The target is an antitoxin SocA-like Panacea domain-containing protein from bacteria.

Target sequence: MVSDRKLSELIVYLGQHPGVHNLGLTKLWKLIFFIDAKAVRDLGDPVTGSEFIKYGHGPVPSRGDKFLRKLVKSREVTSSQRTVAGKTLNEVKAVRPADLSVFSFEERQLIDAVCADLGRKTAFALSELSHKEPSWHYAKMLEKLSPELIAYGQKEDAEGL

Starting binder sequence: MRTLSKKELDQAVYDAMDLIDYEGASPDEAREFLLAVLKSKNADDETIREALEMLKEFVKKYL

Predicted structure:
Amino acid sequence: MVSDRKLSELIVYLGQHPGVHNLGLTKLWKLIFFIDAKAVRDLGDPVTGSEFIKYGHGPVPSRGDKFLRKLVKSREVTSSQRTVAGKTLNEVKAVRPADLSVFSFEERQLIDAVCADLGRKTAFALSELSHKEPSWHYAKMLEKLSPELIAYGQKEDAEGL
Amino acid sequence: MRTLSKKELDQAVYDAMDLIDYEGASPDEAREFLLAVLKSKNADDETIREALEMLKEFVKKYL
Repeated sequence: MVSDRKLSELIVYLGQHPGVHNLGLTKLWKLIFFIDAKAVRDLGDPVTGSEFIKYGHGPVPSRGDKFLRKLVKSREVTSSQRTVAGKTLNEVKAVRPADLSVFSFEERQLIDAVCADLGRKTAFALSELSHKEPSWHYAKMLEKLSPELIAYGQKEDAEGL
Repeated sequence: MRTLSKKELDQAVYDAMDLIDYEGASPDEAREFLLAVLKSKNADDETIREALEMLKEFVKKYL
């Protein structure tokens, strides 16, 4: 089950997190995926519980764009745009502090650990890392990733990279 | 052919880096974009080598 409050506050938190650099949309969605994946593996339940869809640059939470647009419209985050090589590049930044009370102590520690480990990687590096996830590899393009495969992929991917 | 100004060189290189860092382009895709921009500006060989080295250092450091 997806927690609307947790997904929203996680977007805000990532948009202000000191361990996260140059937060574009590809990186935003990959970090949310890796946070949920690590949470189900380590804590037994995902943080946001998002449904993830296979895209070319890796998993994307199916409701991510909707929640981001809502946060932008309410001025809780900004998503600045510019065009490079015919592509729109976004930079997401928090306008307000995240309400961390929606996360348990264990969830907050996990989010911070993922940000410390992955938050300075480029979108390309995170995309490549996500391609090594069995949940992404075995899904069909534009289809849902198996929650069961997300739960089991961590051990091999974390050690074999 | 000409030596690009520091501002022109930096802009071209940073745009290529941003394709990797924000959009998820591969280093090869970013390099091809960088070369296309430098060619369109008639950059000399020294400028091209400097730009490619800057991109290569970014890739080494952040990938």

All structures and binding effects described here are computed, and only experiments could confirm them.

## Asp28Lys/Val37Tyr

The starting binder is our first reference. Its Asp28 and Val37 lie in helix 2, and neither keeps in contact with the target. What does Asp28Lys/Val37Tyr do?

Result: The mutant is predicted to bind far more weakly, and it cannot be placed reliably on the target. The old contacts do not explain this. The charge reversal or the bulky ring may disturb the binder's own fold.

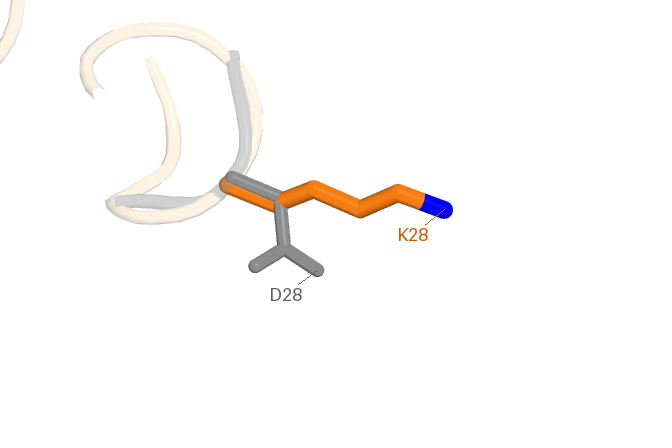
Asp28Lys laid onto the reference pose, with the old side chain gray and the new one orange; target residues, blue in close-ups, are too distant to appear here. The close-ups each come from a single predicted structure, whose polar contacts are dashed; the text counts only contacts that most of the models share.

## Glu23Gln

In helix 1, binder Glu23 forms a salt bridge with target Lys87, rests against Lys87 and Leu89, and hydrogen-bonds through its backbone to Thr26. What happens when Glu23Gln removes the charge?

Result: Predicted affinity is about the same, and the reference stays. Gln23 loses the salt bridge, keeps the other contacts and adds a backbone hydrogen bond to target His57. The charge seems dispensable, or its loss is offset.

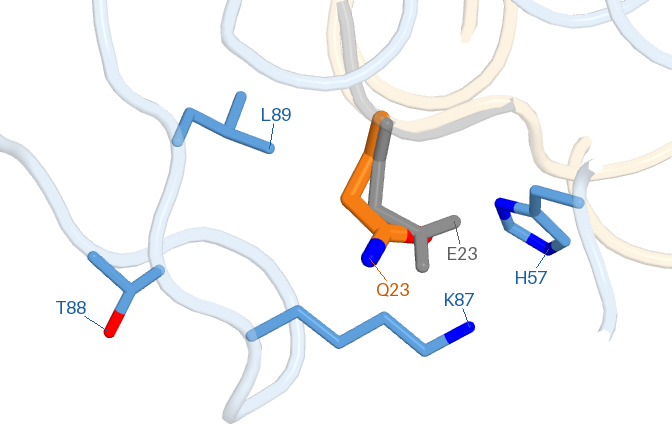
Glu23Gln with target His57, Lys87, Thr88 and Leu89.

## Leu19Trp

Binder Leu19, in helix 1, lies against target Val84 and Ala85. How does this nonpolar patch receive the larger side chain of Leu19Trp?

Result: The substitution is expected to reduce affinity. Trp19 leaves the patch for target Lys87, while binder Glu23 gains a hydrogen bond to the backbone of target Asn90. The broad ring probably fits the patch less well than leucine does.

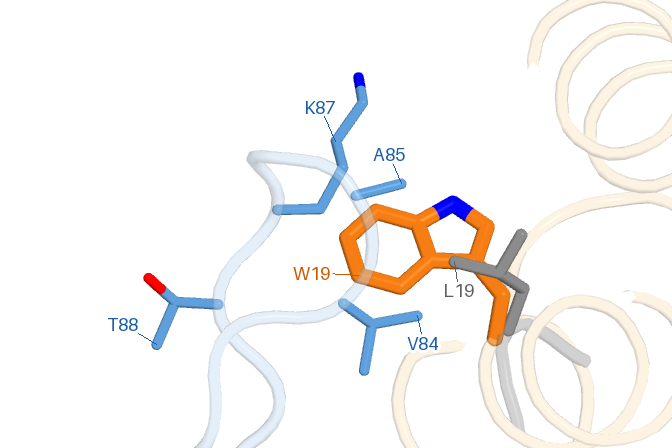
Leu19Trp with target Val84, Ala85, Lys87 and Thr88.

## Leu19Tyr/Ile20Leu

While binder Leu19 covers target Val84 and Ala85, its neighbor Ile20 touches target Thr122 and shares a backbone hydrogen bond with Phe124. What should we expect from Leu19Tyr/Ile20Leu?

Result: The pair is predicted to destabilize the complex greatly, and no dependable bound arrangement emerges. A poorly fitting ring at position 19 would agree with the tryptophan mutant, but the altered branching at position 20 could also contribute.

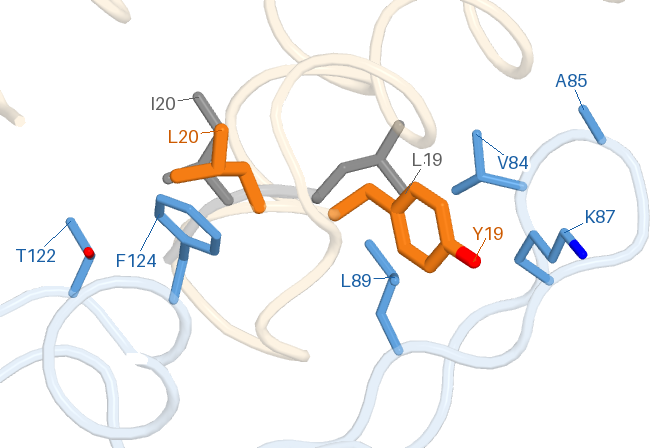
Leu19Tyr/Ile20Leu with target Val84, Ala85, Lys87, Leu89, Thr122 and Phe124.

## Glu23Thr/Tyr62Phe

Binder Glu23 meets target Thr26, Lys87 and Leu89, whereas Tyr62, in binder helix 3, only grazes target Thr122. Glu23Thr/Tyr62Phe shortens the former and takes the hydroxyl off the latter. Does binding shift?

Result: Affinity is expected to stay roughly level, so the reference is retained. Thr23 keeps only the packing against target Leu89, and Phe62 still grazes Thr122. Again, the salt bridge from position 23 appears unnecessary.

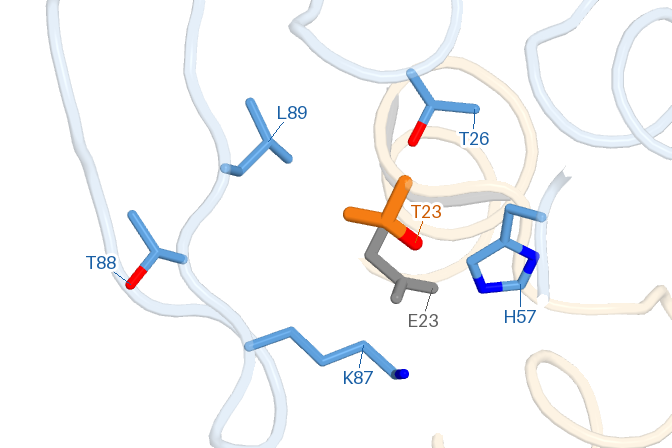
Glu23Thr with target Thr26, His57, Lys87, Thr88 and Leu89.

## Pro27Val/Leu63Ile

Target Phe124 is contacted by binder Pro27, in helix 2, and by the binder's terminal Leu63, which also reaches target Thr122. Pro27Val/Leu63Ile keeps both positions nonpolar. How does it fare?

Result: Much weaker binding is predicted, with the binder's placement too uncertain to assign contacts. Proline's rigidity or leucine's shape may matter around target Phe124, though this mutant cannot separate the two.

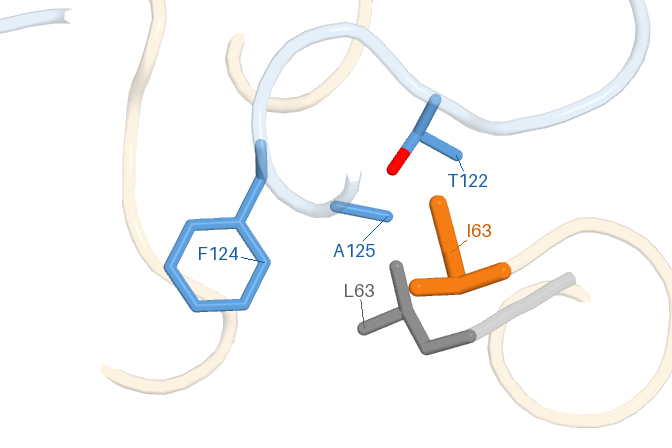
Leu63Ile laid onto the reference pose, with target Thr122, Phe124 and Ala125.

## Met17Phe/Glu23Asn

Binder Met17, in helix 1, has no lasting target contact, and Glu23 still sits by target Thr26, Lys87 and Leu89. What comes of introducing a ring and a short amide with Met17Phe/Glu23Asn?

Result: This mutant is predicted to bind more tightly and becomes the reference. Asn23 hydrogen-bonds to the backbone of target Thr88 and leans on Leu89. Phe17 brushes target Thr122, and binder Ile20 gains packing against target Phe124. The short amide may suit the strand's backbone, and the ring may help seat helix 1, but neither can be credited alone.

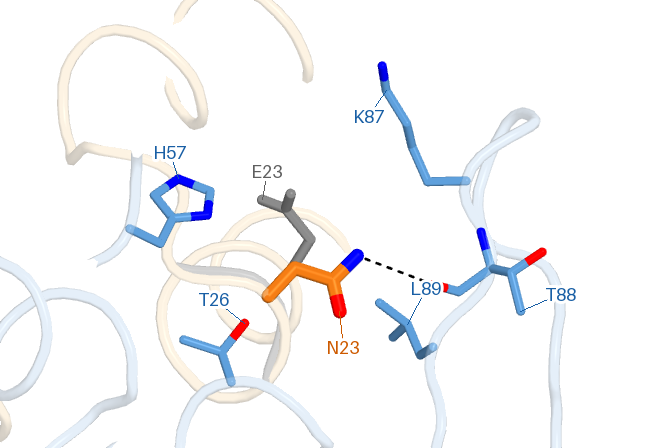
Glu23Asn with target Thr26, His57, Lys87, Thr88 and Leu89.

## Ile20Pro/Asn23His

Binder Ile20 now lies against target Thr122 and Phe124, keeping its backbone bond to the latter, while Asn23 engages target Thr88 and Leu89. Where does Ile20Pro/Asn23His lead?

Result: A large loss of affinity is expected, and the modelled complex is unreliable. Proline lacks the backbone amide hydrogen that a helix uses, so it may distort this stretch. The larger histidine could also be at fault.

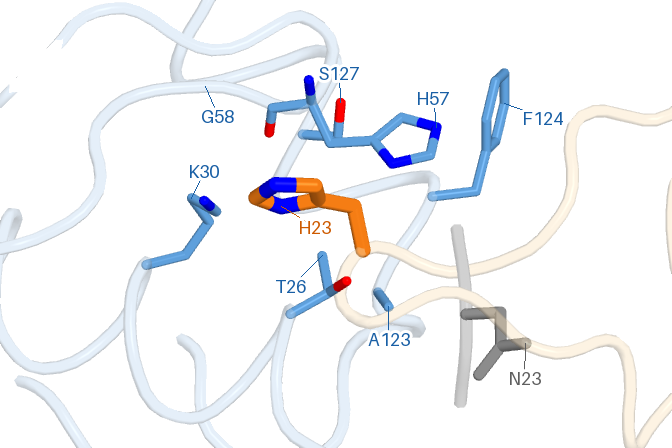
Asn23His laid onto the reference pose, with target Thr26, Lys30, His57, Gly58, Ala123, Phe124 and Ser127.

## Asp21Asn/Leu63Arg

Binder Asp21, in helix 1, forms a salt bridge with target Lys27, hydrogen-bonds to Asn22, touches Asn22 and Thr122, and pairs backbones with Ala123. Binder Leu63 meets target Thr122 and Phe124. What is the effect of Asp21Asn/Leu63Arg?

Result: The substitutions are predicted to destabilize the complex severely, leaving no trustworthy picture of the contacts. Neutralizing the partner of target Lys27 and putting a charge beside Phe124 are both plausible causes.

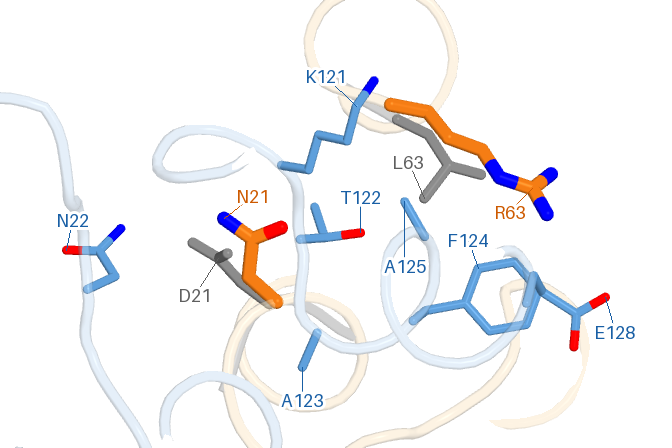
Asp21Asn/Leu63Arg laid onto the reference pose, with target residues including Asn22, Thr122, Ala123 and Phe124.

## Glu32Asp

Binder Glu32, in helix 2, makes no persistent contact with the target. Does it matter if Glu32Asp trims it by one carbon?

Result: Predicted binding is essentially unchanged, and the substitution is not carried forward. Asp32 also stays clear of the target, and keeping the charge probably leaves its surroundings much as they were.

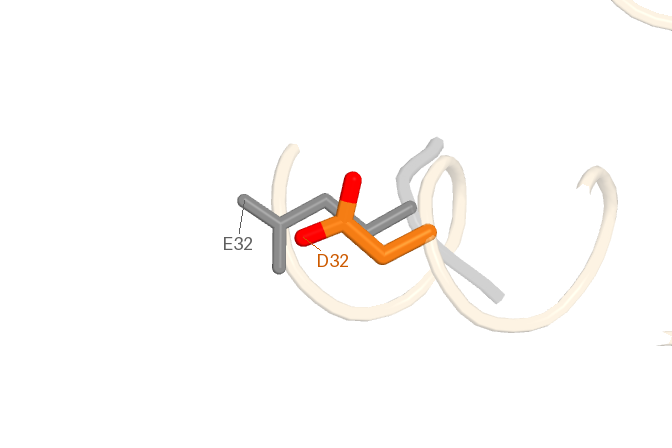
Glu32Asp, with no target residue near enough to draw.

## Gly24Val

In the loop after helix 1, binder Gly24 lightly touches target His57, Ala123 and Phe124. What happens when Gly24Val gives it a side chain?

Result: The mutant is predicted to bind more weakly. Val24 settles against target Lys87 and Leu89, binder Leu19 gains contact with target Ala85, and binder Tyr22 with target Gly24 and Leu89. However, Tyr22 loses its hydrogen bond to target Asn22, and binder Asn23 lets go of target Thr88 and Leu89. Glycine probably permits a turn that keeps those hydrogen bonds aligned.

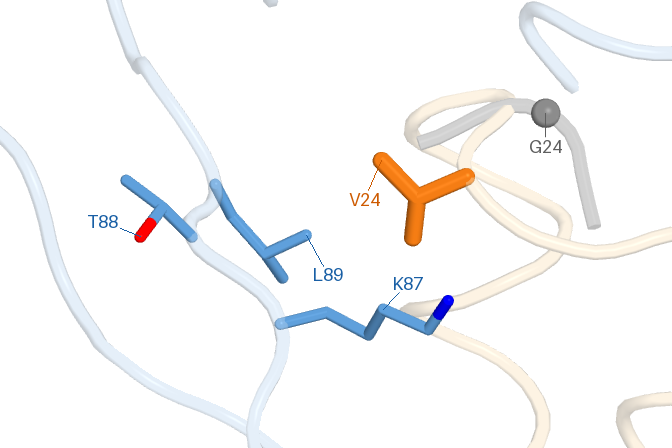
Gly24Val, with the reference binder laid onto the mutant's pose, beside target Lys87, Thr88 and Leu89.

## Ala25Glu

In the same loop, binder Ala25 just skims target Phe124. How does the complex respond to the longer, acidic side chain of Ala25Glu?

Result: The substitution is expected to enhance affinity, and it joins the reference. Glu25 makes only glancing contact with target Lys87 and Phe124, while binder Leu63 gains a backbone hydrogen bond to target Thr122. Attraction to the lysine may help, although such light contact does not establish the cause.

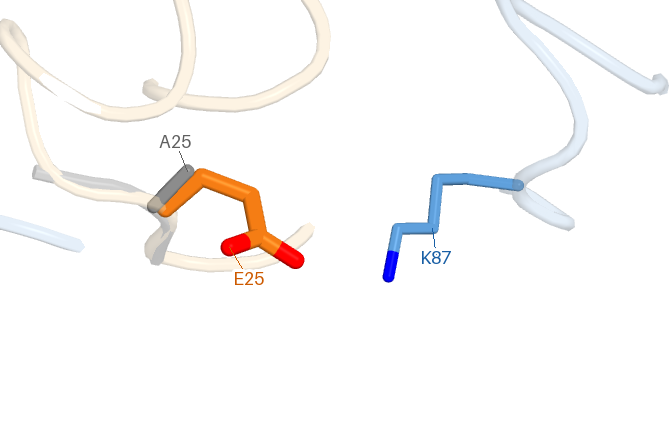
Ala25Glu with target Lys87.

## Leu19Val/Val37Tyr

In this reference, binder Leu19 rests on target Val84 and Lys87, and binder Val37 scarcely reaches target Ala85. Leu19Val/Val37Tyr shrinks one side chain and enlarges the other. What is the balance?

Result: Weaker binding is predicted. Val19 keeps target Lys87 but loses Val84, and Tyr37 finds no regular partner on the target. Like the tryptophan mutant, this suggests that leucine has the shape to reach Val84, though Tyr37 may share the blame.

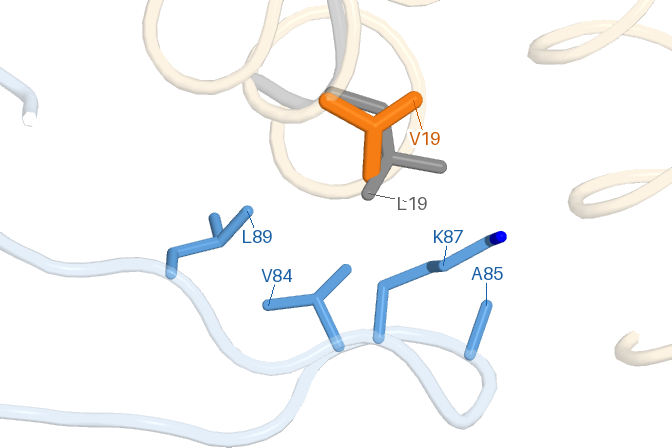
Leu19Val with target Val84, Ala85, Lys87 and Leu89.

## Tyr22Glu/Glu25Asp

Binder Tyr22, in helix 1, both packs against and hydrogen-bonds to target Asn22 and Glu91. Binder Glu25 hovers near target Lys87 and Phe124. What does Tyr22Glu/Glu25Asp bring?

Result: The pair is expected to reduce affinity sharply. Asp25 forms a salt bridge with target Lys87, but Glu22 makes only faint contacts, and the hydrogen bonds from binder Asn23 to target Thr88 and from binder Leu63 to target Thr122 disappear. Losing the ring and placing an acid near target Glu91 may outweigh the new bridge, although neither substitution is tested alone.

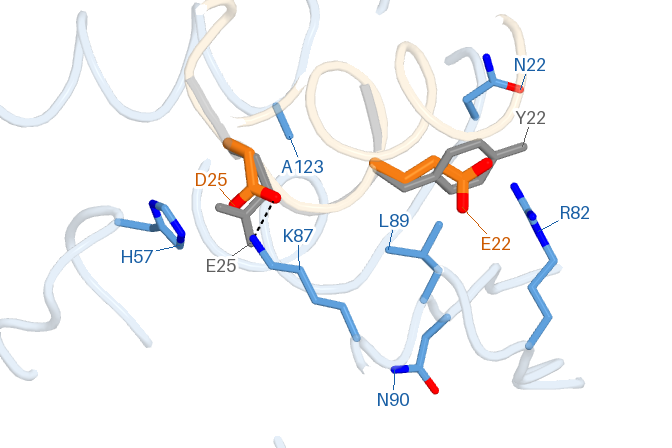
Tyr22Glu/Glu25Asp with target Asn22, His57, Arg82, Lys87, Leu89, Asn90 and Ala123.

## Phe17Gly/Leu63Ile

Binder Phe17 now sits against target Thr122. Binder Leu63 bonds to that threonine through its backbone and contacts target Phe124. How does Phe17Gly/Leu63Ile compare?

Result: It is predicted to bind far more weakly. Gly17 has no sustained target contact, and Ile63 keeps target Phe124 but loses the hydrogen bond. Glycine removes packing and may loosen helix 1, yet Leu63Ile also appears in an earlier unfavorable pair, so either could be responsible.

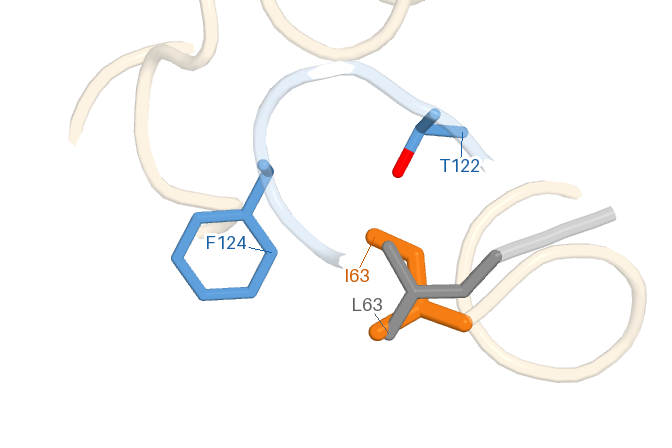
Leu63Ile with target Thr122 and Phe124.

## Asp18Asn

Binder Asp18, in helix 1, forms a salt bridge with target Arg82. What follows when Asp18Asn keeps the size but drops the charge?

Result: The substitution is predicted to destabilize the complex. Asn18 only brushes target Arg82 and Leu89. Binder Tyr22 gains contact with target Leu23, but binder Leu19, Asn23 and Leu63 lose their links to target Val84, Leu89 and Thr122, respectively. This salt bridge seems to help position the wider interface.

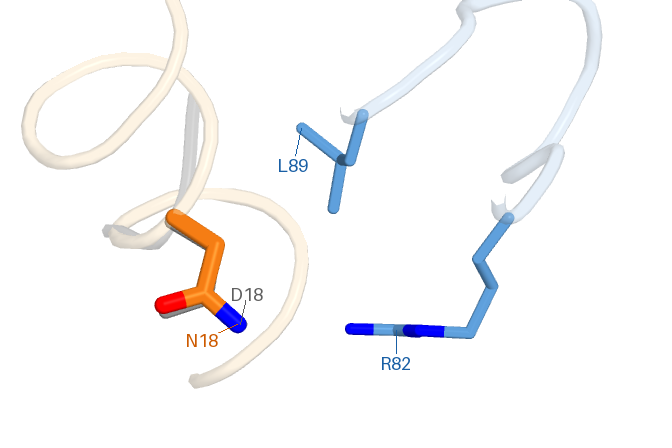
Asp18Asn with target Arg82 and Leu89.

## What the target favors

The best design is Met17Phe/Glu23Asn/Ala25Glu. It is predicted to bind far more tightly than the starting binder, with a confidently modelled interface.

Final binder sequence: MRTLSKKELDQAVYDAFDLIDYNGESPDEAREFLLAVLKSKNADDETIREALEMLKEFVKKYL

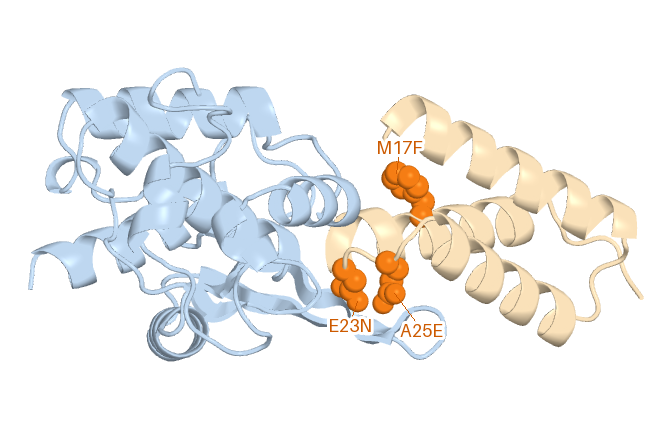
The final complex, with the target pale blue, the binder pale orange and the side chains that differ from the start as orange spheres.

The predictions favor an interface carried by the end of binder helix 1. Its acids, Asp18 and Asp21, pair with target Arg82 and Lys27, with the clearest evidence for Asp18. Leucine at binder position 19 suits target Val84, isoleucine at 20 suits Thr122 and Phe124, and tyrosine at 22 supplies packing and hydrogen bonds to Asn22 and Glu91. A ring at binder position 17 together with a short amide at 23 is favored, as are glycine at 24 and glutamate at 25. Binder Pro27 and Leu63 complete the nonpolar cover over target Phe124.

The predictions argue against neutralizing binder Asp18, putting tryptophan at 19 or filling position 24 with valine. Paired substitutions also warn, less specifically, against proline or glycine within helix 1, an acid at 22, tyrosine at 37 and replacing Leu63. Added contacts are not enough if they displace the existing hydrogen bonds.